The binder covers a patch formed by the ends of two helices and their adjoining loops on 1-(5-phosphoribosyl)-5-((5-phosphoribosylamino)methylideneamino)imidazole-4-carboxamide isomerase from Alphaproteobacteria. It is a 125-residue nanobody that reaches this surface with CDR2 and CDR3. All structures and outcomes here are computed, not measured.

Target: MILFPAIDLKGGNCVRLIKGDMNESTVFNTSPGGQAAIFQSAGCKWLHVVDLDGAFAGRSINNEAIGSIIDSVKCPIQLGGGIRDLKSVEHWINRGISRVILGTAAMKNPEFVKREL

Starting nanobody: QVQLVESGGGVVQTGDSLMLSCTVSGHTVEKYSTGWFRQTPRKQREFVAAITAGAGREIYGNSVKGRFTVSRDNAKNMVYLRMNSLKPEDTAVYFCAVARPGGTVLNRPERYAYWGQGTQVTVSS

Predicted structure:
């Protein structure tokens, strides 16, 4: 059971990075909203979402993918990647995000997104 | 075309509850986010609450959080605003609105494409 699953977004898709390398990734779902719904159906308590492109660009990039996730589930969503100022925080909160992670902390090993089955 | 009609407004006392309804036609309340705003004569429209497309996530303005509840009925194509613990400060014309497509922020009136005519809510002290 995964209580706090994570979705990493790159190029609008759900990916896993190989050794944290942006050039070495595996797409495992092309539907971020669909992936979020799968996690909610499995009973997740929170969903951690990282905009990997946004983290490296310093601004939100995967807005459509994030919006699809927001619209697909009601569970609380924590979002990080490229969010650096109050205006951006207010944007995502008023879009429906429950908690925002600032700076590079979202790409690091957040304490509640790591769960073993 | 898209039309929204608010109903359920009226005069109530401080502490009362009231439920507003928004009947939507020409649009599907499940496919587009719906927001509630309010306006007094001297102020800009204030965000009250919204319900997102799809899953129906609820978002509230700070002044109403804990007192108001937004909901929808997809089968009737309606959105509701349940207002509890009403205060004189809640006196306003209440509008429902349908958000523009594309995952917009829900607390800003300019992000909404279609608006109702409004319904008056008056809370006496």
């Amino acid at each position: 059971m995964i209580l706090f699953p994570a979705i990493d977004l790159k190029g609008g898709n759900c990916v896993r990075l190989i050794k944290g390398d942006m050039n070495e990734s595996t797409v495992f779902n092309t539907s971020p909203g669909g992936q979020a719904a799968i996690f909610q159906s499995a009973g997740c308590k929170w969903l951690h979402v990282v905009d990997l492109d946004g983290a490296f660009a310093g601004r939100s990039i995967n807005n459509e993918a994030i919006g699809s996730i927001i619209d697909s589930v009601k569970c609380p969503i924590q979002l990080g990647g490229g969010i650096r100022d109050l205006k951006s925080v207010e944007h995502w909160i008023n879009r429906g995000i429950s908690r925002v992670i600032l700076g590079t902390a979202a790409m690091k090993n957040p304490e509640f997104v790591k769960r073993e089955l | 075309q898209v039309q929204l009609v608010e109903s359920g407004g009226g005069v109530v006392q401080t502490g009362d509850s009231l439920m507003l309804s928004c009947t939507v036609s020409g649009h599907t309340v499940e496919k587009y986010s719906t927001g509630w705003f309010r306006q007094t004569p001297r102020k800009q429209r204030e965000f009250v609450a919204a319900i997102t497309a799809g899953a129906g996530r609820e978002i509230y303005g700070n002044s109403v959080k804990g007192r108001f509840t937004v909901s929808r009925d997809n089968a009737k194509n309606m959105v509701y605003l349940r207002m509890n613990s009403l205060k004189p400060e809640d006196t306003a014309v209440y509008f429902c609105a349908v958000a523009r497509p594309g995952g917009t922020v829900l607390n800003r009136p300019e992000r909404y494409a279609y608006w109702g005519q409004g319904t008056q809510v008056t809370v006496s002290s």

Numbering runs sequentially along each chain and follows no antibody scheme.

## Step 1: Gly54Ala and Gly103Leu

Binder Gly54 (CDR2) grazes target Asp71, and Gly103 (CDR3) grazes target Arg95. Per the model, binding falls after these changes, so the starting design remains the current lead.

Ala54 rests against target Ser72 and Val73, and the Leu103 backbone hydrogen-bonds to Arg95. The pose shifts, adding a salt bridge from binder Glu30 to target Lys74, but binder Ala55 loses its packing and its backbone bond to Asp71. That loss may outweigh the gains.

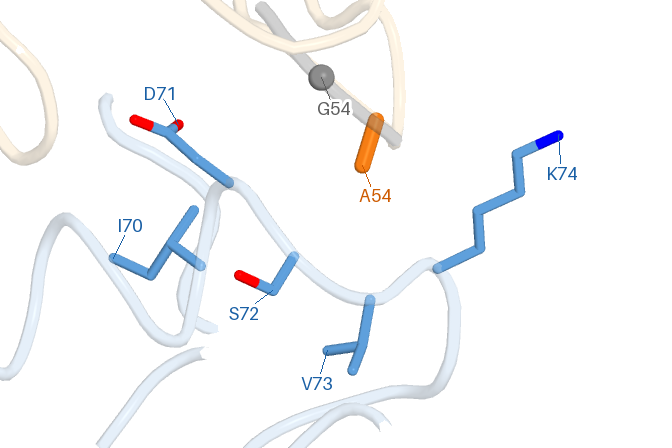
Gly54Ala near target Asp71, Ser72 and Val73, with the old side chain gray, the new one orange and target residues blue. The close-ups each come from a single predicted structure, whose polar contacts are dashed; the description keeps to bonds found in a majority of the models.

## Step 2: Arg57Gln

In CDR2, Arg57 hydrogen-bonds to the target backbone at Val73, Lys74 and Cys75, and lies against Lys74, Ile77 and Gly96. The prediction places Arg57Gln far below the current lead.

No reliable pose emerges. Shorter and uncharged, glutamine probably cannot reproduce arginine's spread of hydrogen bonds to backbone carbonyls.

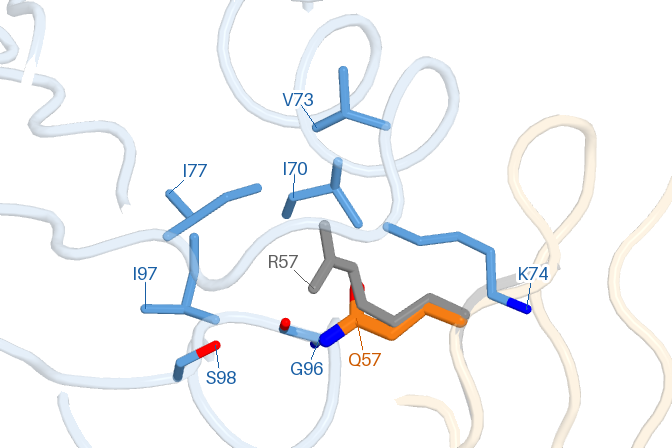
Arg57Gln overlaid on the earlier pose, near target Val73, Lys74 and Ile77.

## Step 3: Thr104Glu

Thr104 in CDR3 only brushes target Arg95. Carrying Thr104Glu, the nanobody is expected to bind far more weakly than the current lead.

The model cannot place it with confidence. A salt bridge to Arg95 might seem available, and the contacts do not explain the drop.

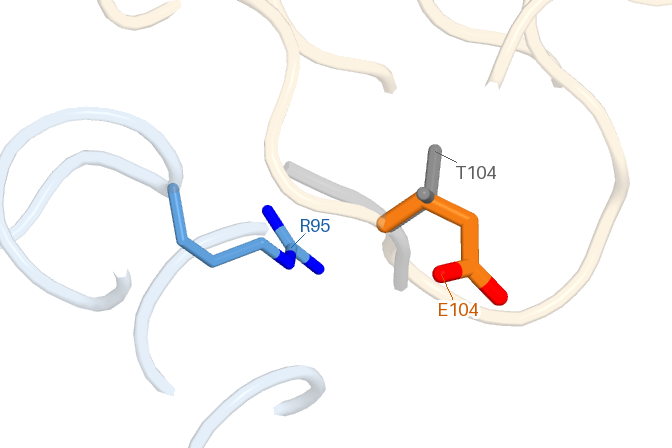
Thr104Glu overlaid on the earlier pose, beside target Arg95.

## Step 4: Ala53Thr

Ala53 in CDR2 scarcely reaches target Asp71. With Ala53Thr, the nanobody outperforms the current lead in predicted binding, and the change is kept.

Thr53 now sits against Asp71, suggesting that its larger, branched side chain closes a small gap.

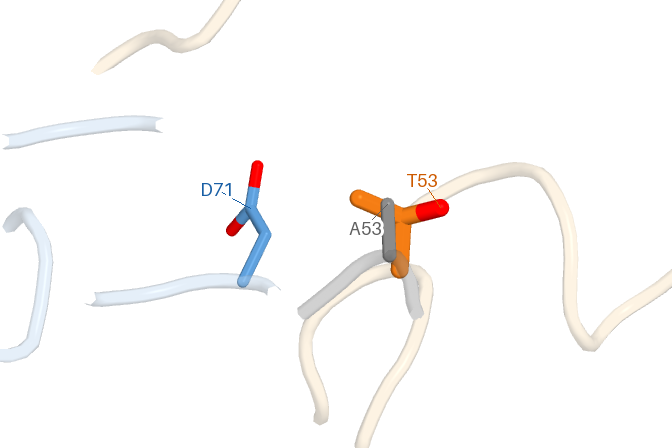
Ala53Thr beside target Asp71.

## Step 5: Gly54Asp and Gly103Glu

Binder Gly54 grazes target Asp71, while the Gly103 backbone now hydrogen-bonds to target Arg95. This variant of the current lead is predicted to be a much weaker binder.

It has no dependable pose. Repulsion between Asp54 and target Asp71 is plausible, though either change could be responsible.

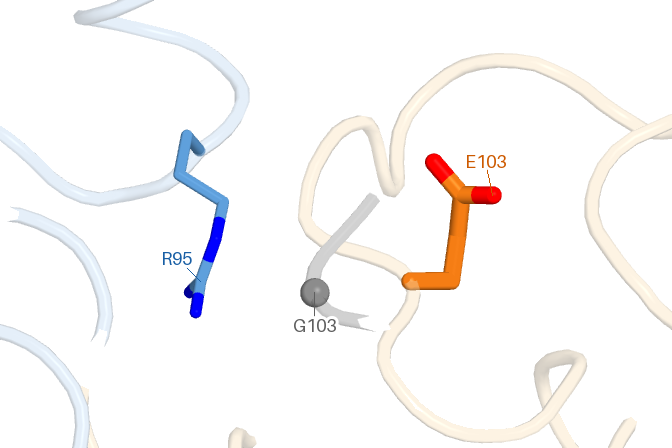
Gly103Glu overlaid on the earlier pose, beside target Arg95.

## Step 6: Gly56Glu and Arg57Tyr

In CDR2, Gly56 skims target Lys74, and Arg57's bonds to the target backbone now include Ile70. Modelled binding after these changes drops far below that of the current lead.

No convincing complex forms. Losing arginine's hydrogen bonds is a likely cause, as in step 2, but Glu56 may contribute.

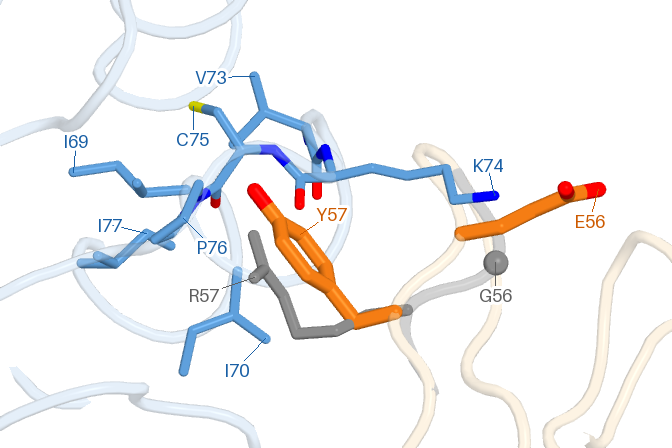
Gly56Glu and Arg57Tyr overlaid on the earlier pose, near target Ile70, Val73, Lys74 and Cys75.

## Step 7: Thr53Ser and Gly56Tyr

Binder Thr53 rests on target Asp71, and Gly56 lightly touches target Lys74. The model ranks this pair far beneath the current lead.

The pose is uncertain. Serine lacks a methyl group that may aid packing, while tyrosine may strain a loop suited to glycine.

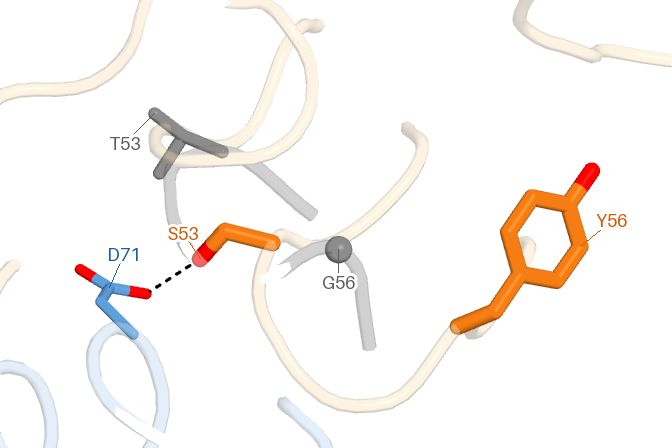
Thr53Ser and Gly56Tyr, with target Asp71.

## Step 8: Thr104Gly and Val105Ala

In CDR3, Thr104 brushes target Arg95, and Val105 lies against target His91 and Asn94. Carrying both changes, the nanobody is expected to bind more strongly, and it becomes the current lead.

Gly104 grazes His91 and Arg95, while Ala105 keeps valine's partners. Smaller residues may let the loop settle more easily against the helix, although this step cannot separate their effects.

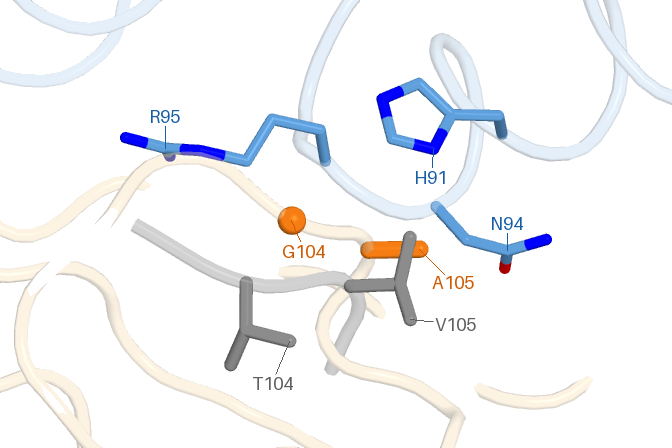
Thr104Gly and Val105Ala near target His91, Asn94 and Arg95.

## Step 9: Thr53Gly and Ala105Val

Binder Thr53 contacts target Asp71, and Ala105 contacts target His91 and Asn94. The changed nanobody greatly underperforms the current lead in predicted binding.

No trustworthy pose results. Glycine presumably gives up the packing on Asp71, while valine restores bulk removed in step 8.

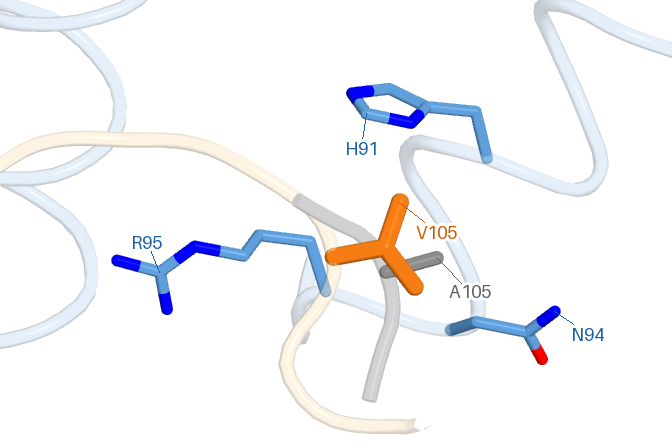
Ala105Val near target His91, Asn94 and Arg95.

## Step 10: Gly56Lys and Gly102Pro

Binder Gly56 skims target Lys74, and Gly102 in CDR3 just reaches target Arg95. This variant is computed to be a far weaker binder than the current lead.

Its placement is unresolved. Lys56 may repel target Lys74, or proline may force an unsuitable bend at position 102.

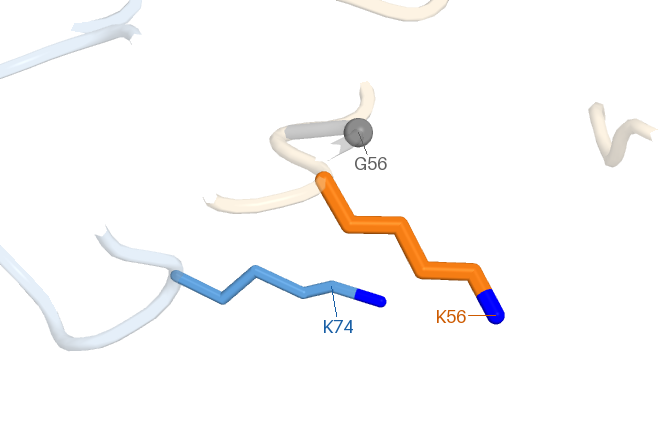
Gly56Lys overlaid on the earlier pose, beside target Lys74.

## Step 11: Glu30Asp and Gly103Pro

Glu30 in CDR1 has no consistent target contact, while the binder's Gly103 backbone bonds to target Arg95. Per the model, binding rises after these changes, and both enter the current lead.

Asp30 also lacks a steady partner. Pro103 nestles against target Asn63 and Glu64, and its backbone hydrogen-bonds to His91. The binder's Gly102 backbone takes over the Arg95 bond, and Arg57 loses its bond to target Lys74. Proline plausibly stiffens CDR3 in a useful shape, but neither change is tested alone.

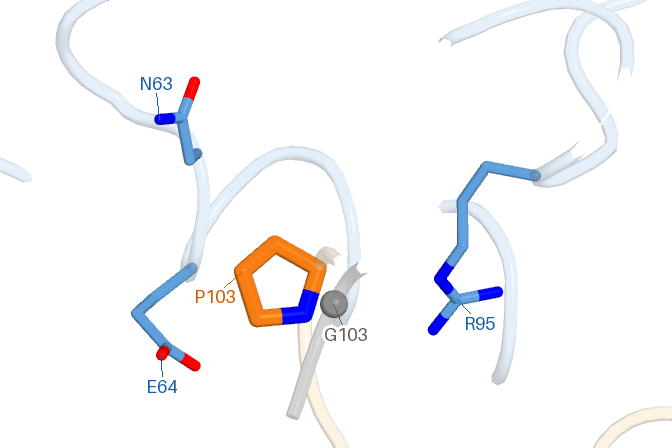
Gly103Pro near target Asn63, Glu64 and Arg95.

## Step 12: Gly56Glu and Gly102Tyr

Binder Gly56 grazes target Lys74, and Gly102 holds the backbone bond to target Arg95. The prediction puts this pair far below the current lead.

Glu56 hardly engages Lys74 despite their opposite charges, and Tyr102 finds no steady contact. The CDR3 backbone bonds to Arg95 and His91 disappear, suggesting that tyrosine distorts the loop, though Glu56 may share the blame.

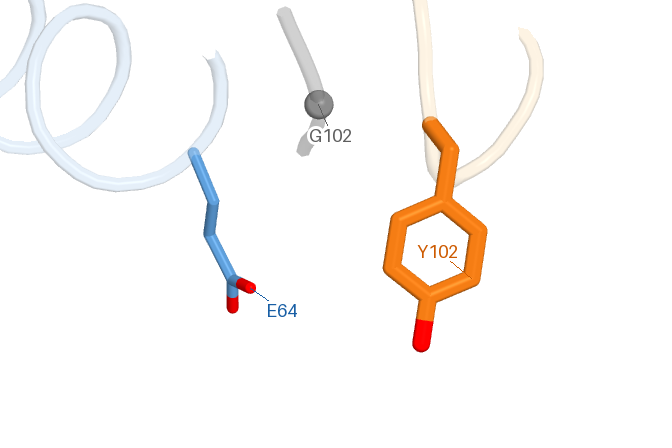
Gly102Tyr, with target Glu64.

## Step 13: Ala105Val

Binder Ala105 sits against target His91 and Asn94. Carrying Ala105Val alone, the nanobody is expected to bind much more weakly than the current lead.

Valine keeps both partners, and hydrogen bonds appear from the binder's Pro103 backbone to target Arg95 and from binder Asn107 to Asn94. However, the Gly102 bond to Arg95 and the Pro103 bond to His91 vanish, as does binder Ile59's packing against Asn94. The extra bulk probably displaces the loop.

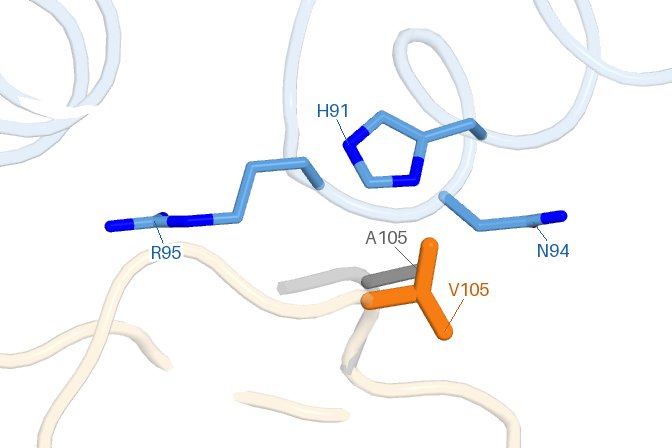
Ala105Val beside target His91, Asn94 and Arg95.

## Step 14: Thr52Lys and Thr53Tyr

In CDR2, Thr52 brushes target Asp71 and Arg95, while Thr53 rests on Asp71. With these changes, the nanobody falls far short of the current lead in predicted binding.

The model finds no firm pose. Two long side chains may overcrowd the space beside Asp71.

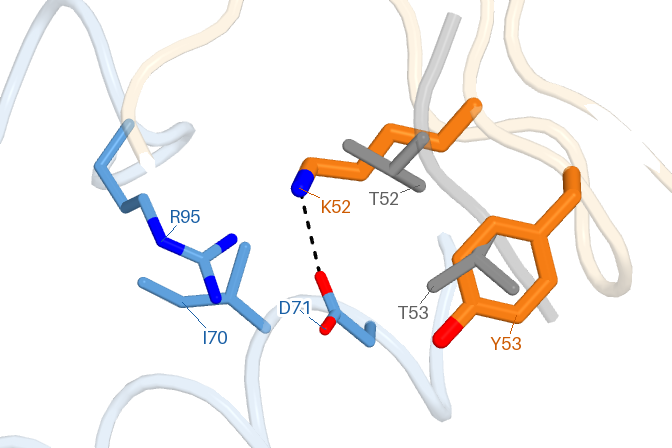
Thr52Lys and Thr53Tyr near target Ile70, Asp71 and Arg95.

## Step 15: Arg57Tyr

Binder Arg57 bonds to the target backbone at Ile70, Val73 and Cys75, and lies against Lys74, Ile77 and Gly96. As a variant of the current lead, Arg57Tyr is predicted to bind far more weakly.

No reliable complex emerges. Like glutamine, tyrosine apparently cannot replace a long, charged group that donates several hydrogen bonds.

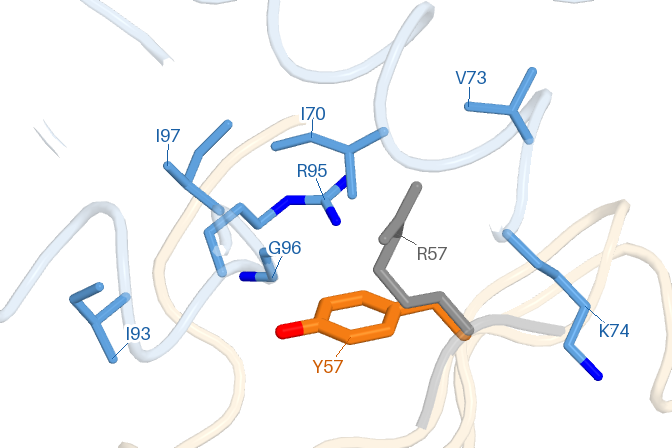
Arg57Tyr overlaid on the earlier pose, near target Ile70, Val73, Lys74 and Gly96.

## What this target wants

The best design combines Glu30Asp, Ala53Thr, Gly103Pro, Thr104Gly and Val105Ala. Its interface is confidently modelled, and its predicted binding is far better than the starting nanobody's.

Final nanobody: QVQLVESGGGVVQTGDSLMLSCTVSGHTVDKYSTGWFRQTPRKQREFVAAITTGAGREIYGNSVKGRFTVSRDNAKNMVYLRMNSLKPEDTAVYFCAVARPGPGALNRPERYAYWGQGTQVTVSS

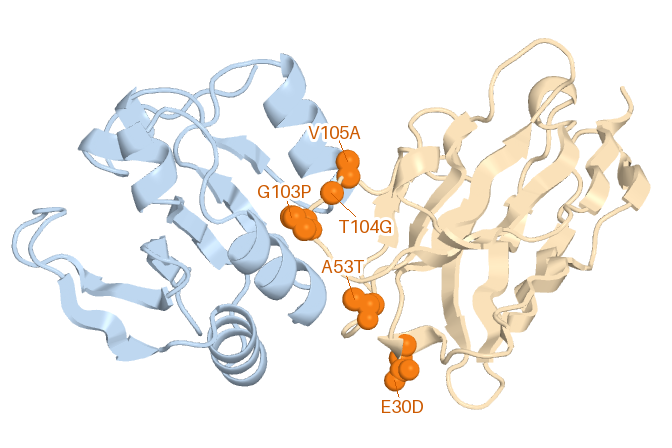
The whole final complex, with the target pale blue, the binder pale orange and side chains that differ from the start as orange spheres.

In CDR2, the predictions favor arginine at 57 to bond with the target backbone, and a modest, branched threonine at 53 against target Asp71. Binder Ala55 adds a backbone bond to Asp71, and Ile59 covers target Asn94 to Gly96.

In CDR3, they favor compact residues: Gly102, Pro103, Gly104 and Ala105, with only alanine's advantage over valine shown in isolation. This loop hydrogen-bonds through its backbone, with binder Gly102, Pro103 and Leu106 reaching target Arg95, His91 and Asn94, respectively.

The predictions argue against replacing Arg57 or enlarging Ala105. They also disfavor every variant that replaces binder Gly54, Gly56 or Gly102, although those changes always come paired with another. Adding charge opposite target Asp71, Lys74 or Arg95 brings no predicted gain in any variant tried, so close fit and backbone hydrogen bonds appear to matter more here than new salt bridges.